User: The target is a CID domain-containing protein from Mesangiospermae.

Target sequence: MSTGFSAEIFVQKLAKLNIAQQSIETLSHWCIFHHRCCQEVVDIWNKDFHSAPQERKISLLYLANDIMQNSKKDGMRYIHEFLKVIAAALDDLFTNGDDFGRNVVKRLVRETYSCFYYLIL

Starting minibinder sequence: DEEEEEEEEEDEELEREALREFLAFASPTREIFLKLKIKLEAVEEEGGEEEGEAIRAAMFRLARAVKRRLDEFEEFLEEIEERRRERERERQ

All structures here are predicted, and the verdicts on binding are computed from their interfaces, not measured.

What does A26→L, in the binder's first helix, do?

Reply: A26→L underperforms the starting design in silico. The small alanine rests against the target's Y113, whereas leucine finds no steady partner, although binder L23 gains a contact with target D91. A larger side chain seems to fit poorly here in this pose, so the starting design remains the current lead.

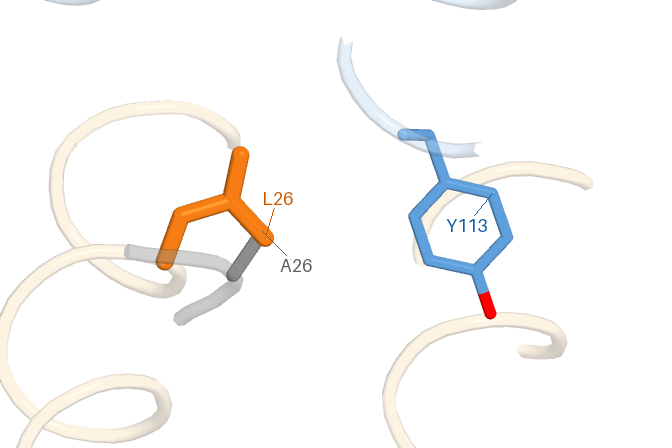
A26→L beside target Y113, with the old side chain in gray, the new one in orange and the target's residues in blue. Throughout, dashed lines are the polar contacts of just the one model drawn; only those that persist from model to model count as bonds in the text.

User: How about F33→H, further along that helix?

Reply: The predicted effect is positive, and this variant becomes the current lead. Phenylalanine lies against the target's F116 and I120. Histidine keeps F116 and trades I120 for L119, which binder K37 now touches too. A smaller, more polar ring may settle more comfortably beside this hydrophobic patch.

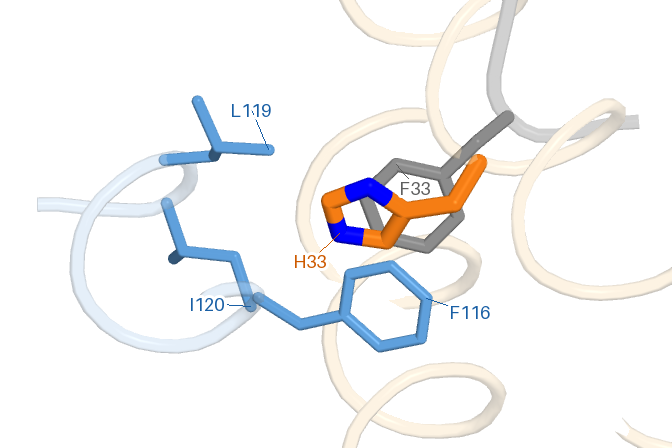
F33→H with target F116, L119 and I120.

User: What happens with F60→E and V66→L together, in the second helix?

Reply: The pair outperforms the current lead in silico, and both substitutions are carried forward. Binder position 60 only grazes the target's I120, as either phenylalanine or glutamate. Position 66 stays against target F116, while binder K37 loses target L119. Leucine's longer reach may fill the space better, and glutamate may suit a spot at the interface's margin, but neither substitution is tested separately.

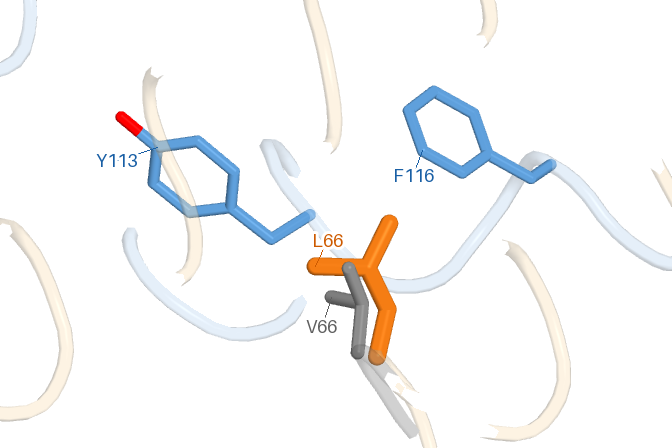
V66→L near target Y113 and F116.

User: And H33→I?

Reply: That variant is less likely to bind, by the model, so histidine stays. In the current lead, H33 sits against the target's F116 and I120, while isoleucine makes no lasting contact. Binder S27 gains a hydrogen bond to target Y113, and binder R30 packs against target T112, without making up the difference. A flat ring appears to matter more at 33 than hydrophobicity alone.

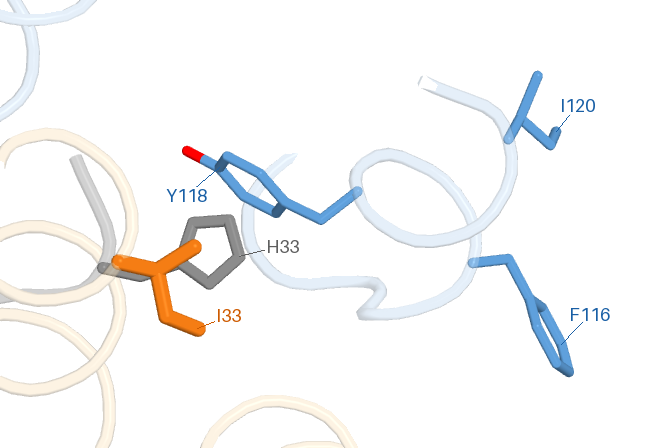
H33→I with target F116, Y118 and I120.

User: What about R30→H in the first helix with E74→V in the second?

Reply: Together they have a negative predicted effect. Binder R30 lies along the target's L83, Y113 and F116 and hydrogen-bonds to the backbone of T112. Histidine touches target H80, L83 and F116 but lacks that bond. Valine at 74 still meets target R110, yet cannot form glutamate's salt bridge. Binder R16, E31 and L34 also lose contacts. Either missing polar interaction could contribute.

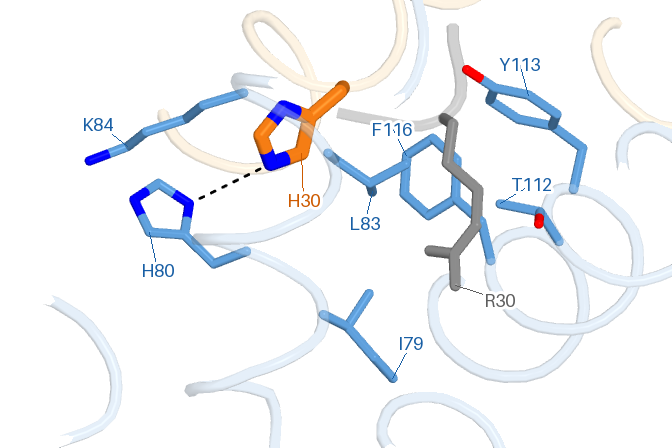
R30→H among target H80, L83, T112, Y113 and F116.

User: How does R20→M, in the first helix, fare?

Reply: It underperforms in silico. Arginine packs against the target's D91, forms a salt bridge with it and hydrogen-bonds to T95. Methionine merely brushes D91. It offers length without a charge or a hydrogen-bond donor, which is probably what this polar spot needs.

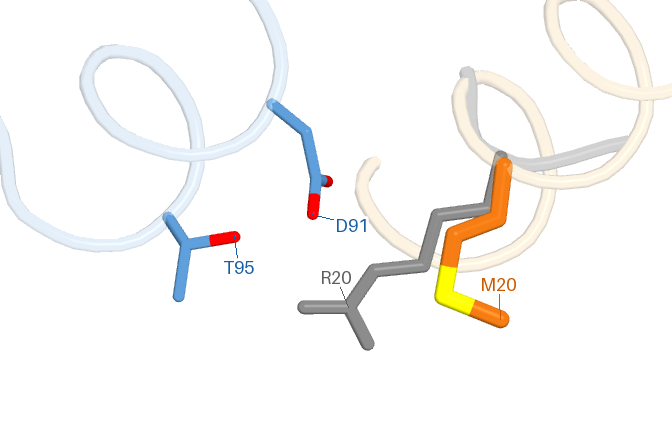
R20→M facing target D91 and T95.

User: What does E15→F do, earlier in the same helix?

Reply: The predicted effect is strongly negative. Glutamate leans on the target's F94 and pairs its charge with K106. With phenylalanine, the binder cannot be placed with confidence, so its new contacts are unknown. Losing the salt bridge and adding a bulky ring are both plausible causes.

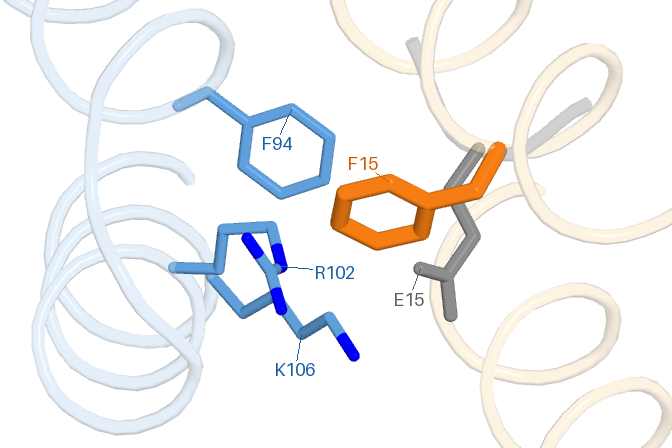
E15→F, with the variant laid onto the earlier design's pose, near target F94, R102 and K106.

User: Back at position 33, what about H33→W?

Reply: It performs about the same in silico, and the current lead keeps histidine. Tryptophan holds on to the target's F116 and touches L119 in place of I120. Elsewhere, binder L66 gains target Y113, while binder E12 comes near the similarly charged target D99. The position evidently has room for a large ring, though the contacts do not explain why tryptophan matches histidine when phenylalanine falls short.

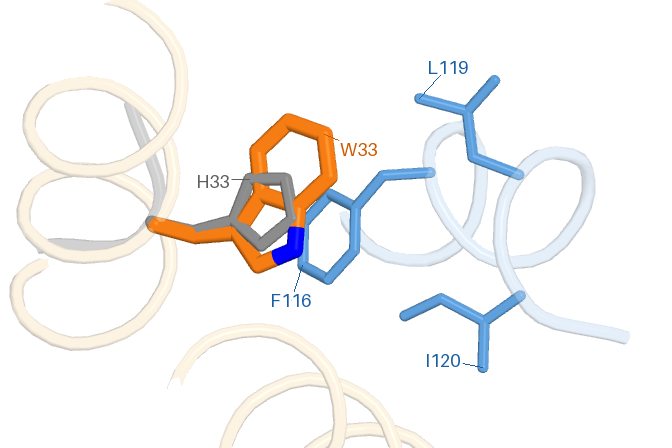
H33→W with target F116, L119 and I120.

User: Suppose R30→H and H33→F are combined with L70→F in the second helix?

Reply: By the model, that variant is far less likely to bind. Histidine at 30 keeps the target's L83 and Y113 and adds Y117, but gives up F116 and the backbone bond to T112. Binder position 33 moves from target F116 and I120 to Y118, and position 70 from target R110 and S114 to V109 and R110. Binder E31 also loses target L83. With so much rearranged, no single substitution can take the blame.

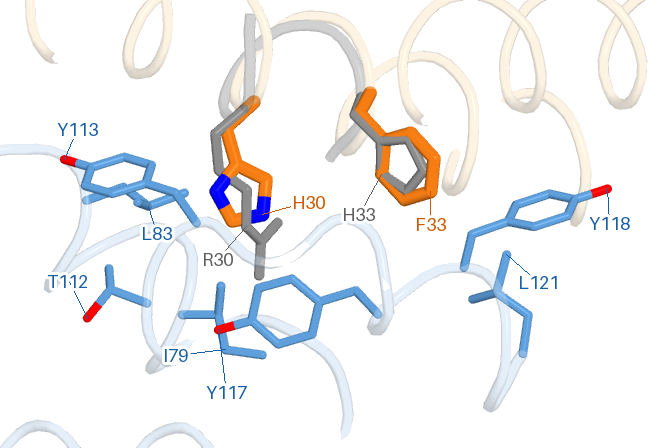
R30→H and H33→F with target L83, T112, Y113, Y117 and Y118.

User: And just H33→F with L70→F?

Reply: This also underperforms by a wide margin in silico, so a large drop does not require R30→H. Binder F33 retains the target's I120 but not F116. Binder F70 keeps target R110 and exchanges S114 for Y113 and Y117. Phenylalanine at 33 already compares poorly with histidine, and a rigid ring at 70 may add to the cost despite finding aromatic neighbors.

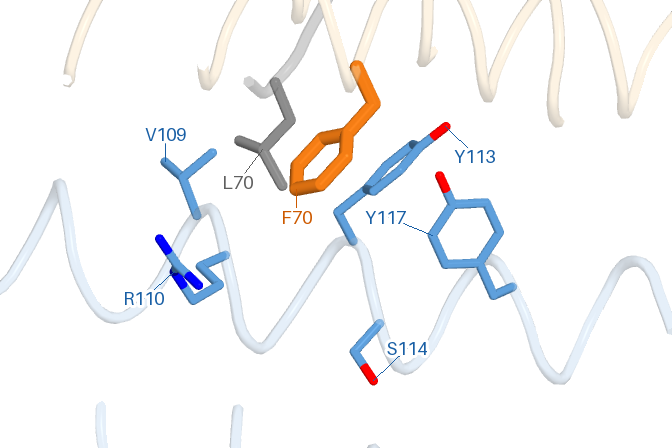
L70→F among target V109, R110, Y113, S114 and Y117.

User: What comes of A26→H and A63→F, one in each helix?

Reply: Their predicted effect is large and negative. Histidine at 26 touches the target's Y113, as alanine does. Phenylalanine at 63 presses on target Y117, I120 and L121, where alanine only skims F116, Y117 and I120. However, binder R30 loses its hold on target T112 and Y113, and binder R16 loses target T95. The added bulk may push other parts of the binder out of place.

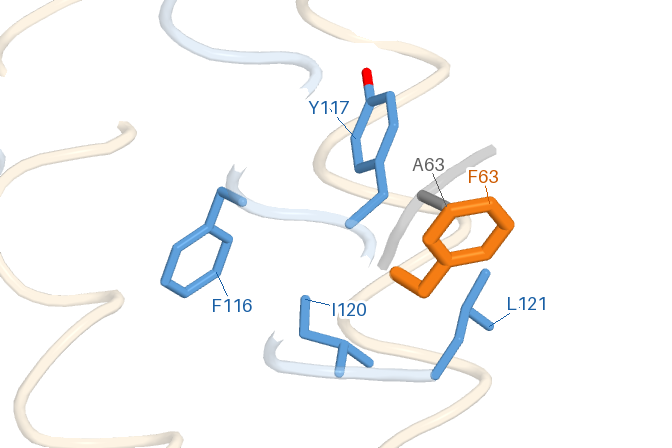
A63→F with target F116, Y117, I120 and L121.

User: How about R16→Y in the first helix with L70→Q?

Reply: The variant falls far behind the current lead in silico. It also adopts a different pose. Binder R16 rests on the target's F94 and T95, whereas tyrosine hydrogen-bonds to D91 and meets F94, V105 and V109. Glutamine at 70 leaves target R110 and S114, touching I120 and hydrogen-bonding to Y113 and the backbone of Y117. These new bonds belong to another arrangement, so they do not simply add to the existing interface.

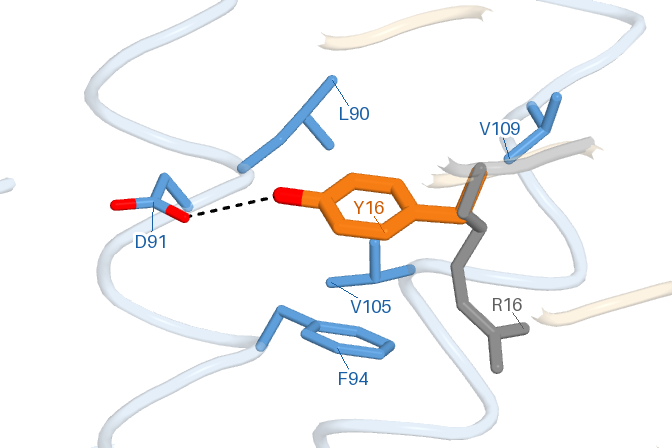
R16→Y, with the old binder laid onto the new pose, near target D91, F94, V105 and V109.

User: What about R30→H and L70→F with F73→Y, also in the second helix?

Reply: Binding becomes much less likely, by the model. Histidine at 30 keeps the target's L83 and F116 but loses Y113 and the bond to T112. Binder F70 adds target Y113 to R110 and S114, and position 73 stays on target V109 with either ring. Binder K37 loses target M76. Both R30→H and L70→F recur in unfavorable variants, but neither appears alone.

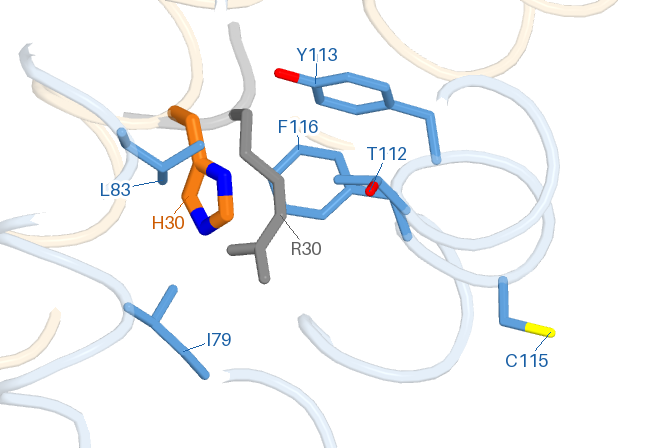
R30→H beside target L83, T112, Y113 and F116.

User: What does A63→M do by itself?

Reply: Its predicted effect is negative. Alanine sits lightly against the target's F116, Y117 and I120, while methionine reaches to C115 instead. Binder L66 gains target Y113, and binder E12 approaches the like charge of target D99. As with the variant containing A63→F, the result suggests that a small side chain suits this position.

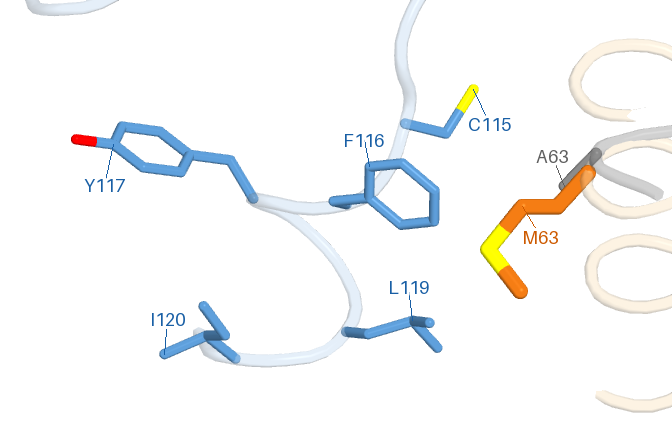
A63→M with target C115, F116, Y117 and I120.

User: And A26→L together with M59→L and F76→V in the second helix?

Reply: This variant is more likely to bind, by the model, and becomes the current lead with all three substitutions. The pose shifts, and binder L26 rests on the target's L83, where alanine meets Y113. Leucine at 59 settles against target I120, which methionine hardly reaches. Binder position 76 has no steady target contact either way.

Binder L19 and L23 gain target V105 and L90, respectively. Meanwhile, binder F22 and L23 leave target Y113, and R30 releases target T112. Since A26→L alone is unfavorable in the starting design, its value seems to depend on the surrounding residues and pose. The credit belongs to the combination.

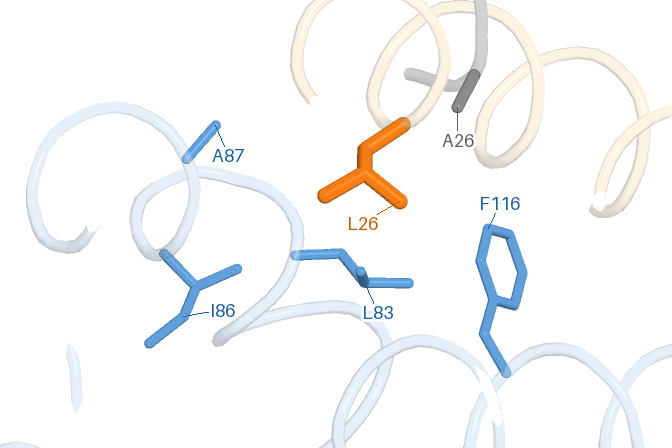
A26→L, with the old binder laid onto the new pose, near target L83, I86, A87 and F116.

User: From there, what do E15→A, R30→F and R64→S do?

Reply: They underperform heavily in silico. Alanine at 15 keeps the target's F94 but loses the salt bridge to K106. In the current lead, binder R30 lies against target H80, L83 and the like-charged K84, and hydrogen-bonds to the H80 backbone. Phenylalanine spreads over target M76, I79, H80, L83 and F116 without that bond.

Position 64, in the binder's second helix, has no steady target partner before or after, but binder L62, A63 and L70 lose contacts. Broader hydrophobic packing may be a poor exchange for the polar interactions.

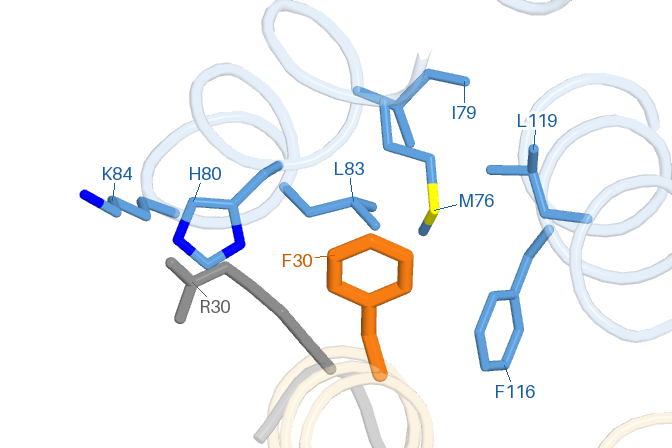
R30→F among target M76, I79, H80, L83, K84 and F116.

User: What about R30→H and L34→I in the first helix, plus L77→M in the second?

Reply: The predicted effect is negative. Histidine at 30 hydrogen-bonds to the target's H80 and touches H80, L83 and F116, replacing arginine's backbone bond and its contact with K84. Isoleucine at 34 only brushes target M76 and H80, where leucine packs against H80. Position 77 stays on target K106.

Binder H33 gains a bond to the backbone of target L119, but binder A63 loses target I120 and binder E81 loses its salt bridge with target K106. The individual costs cannot be separated.

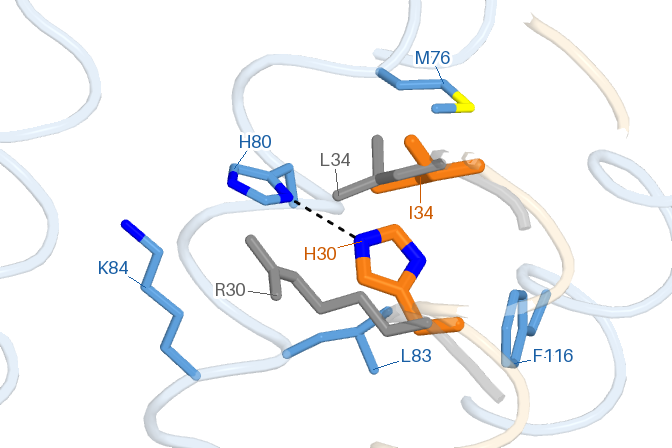
R30→H and L34→I with target M76, H80, L83, K84 and F116.

User: How does K37→L, in the first helix, compare?

Reply: The predicted effect is neutral, so the current lead keeps lysine. Binder K37 has no steady target contact in this pose, and leucine just skims the target's M76 and H80. The salt bridge between binder E81 and target K106 disappears here too, which suggests it is not essential.

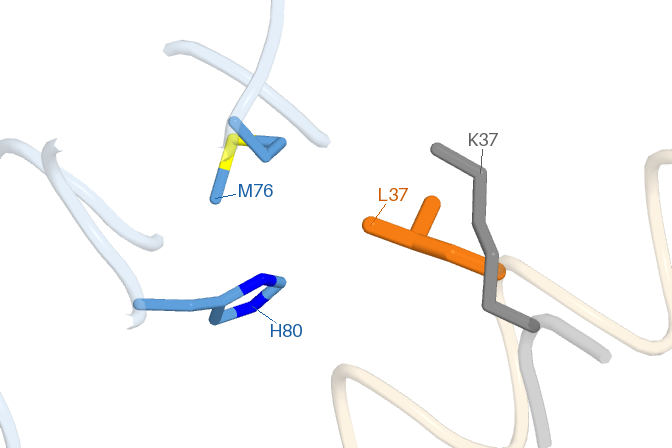
K37→L near target M76 and H80.

User: Which design is best overall, and what does this target want from a binder?

Reply: The best carries A26→L, F33→H, M59→L, F60→E, V66→L and F76→V. By the model, it is far more likely to bind than the starting design, and its interface is predicted with confidence.

Final sequence: DEEEEEEEEEDEELEREALREFLAFLSPTREIHLKLKIKLEAVEEEGGEEEGEAIRAALERLARALKRRLDEFEEVLEEIEERRRERERERQ

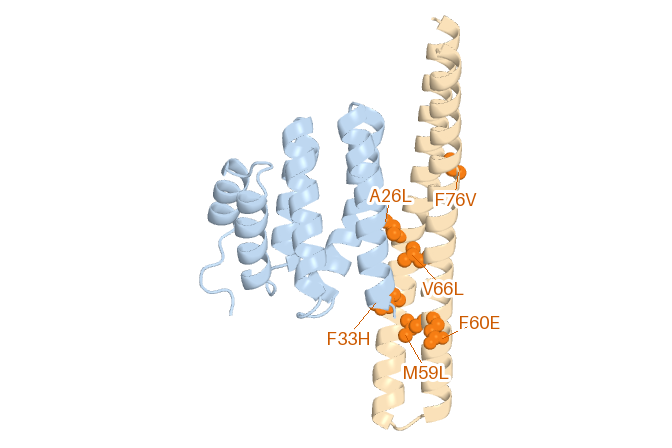
The final complex, with the target in pale blue, the binder in pale orange and the side chains that differ from the start as orange spheres.

The predictions favor two helices presenting a hydrophobic face. In the first, binder L19, F22, L23 and L26 cover the target's F94, V105, V109, L90 and L83. In the second, binder L59, A63, L66 and L70 meet the patch around target Y113, F116, Y117 and I120.

Around that face, they favor complementary polar side chains: binder E15 for target K106, R20 for target D91 and T95, and, on evidence from combined substitutions only, E74 for target R110 and R30 for the target's backbone. Binder position 33 does best with histidine or tryptophan against target F116.

They disfavor removing those charges, placing isoleucine at 33 or enlarging A63. Every variant replacing L70 also fares badly, though always alongside other substitutions. Leucine at 26 is favored only in combination, in a shifted pose where it reaches the target's L83.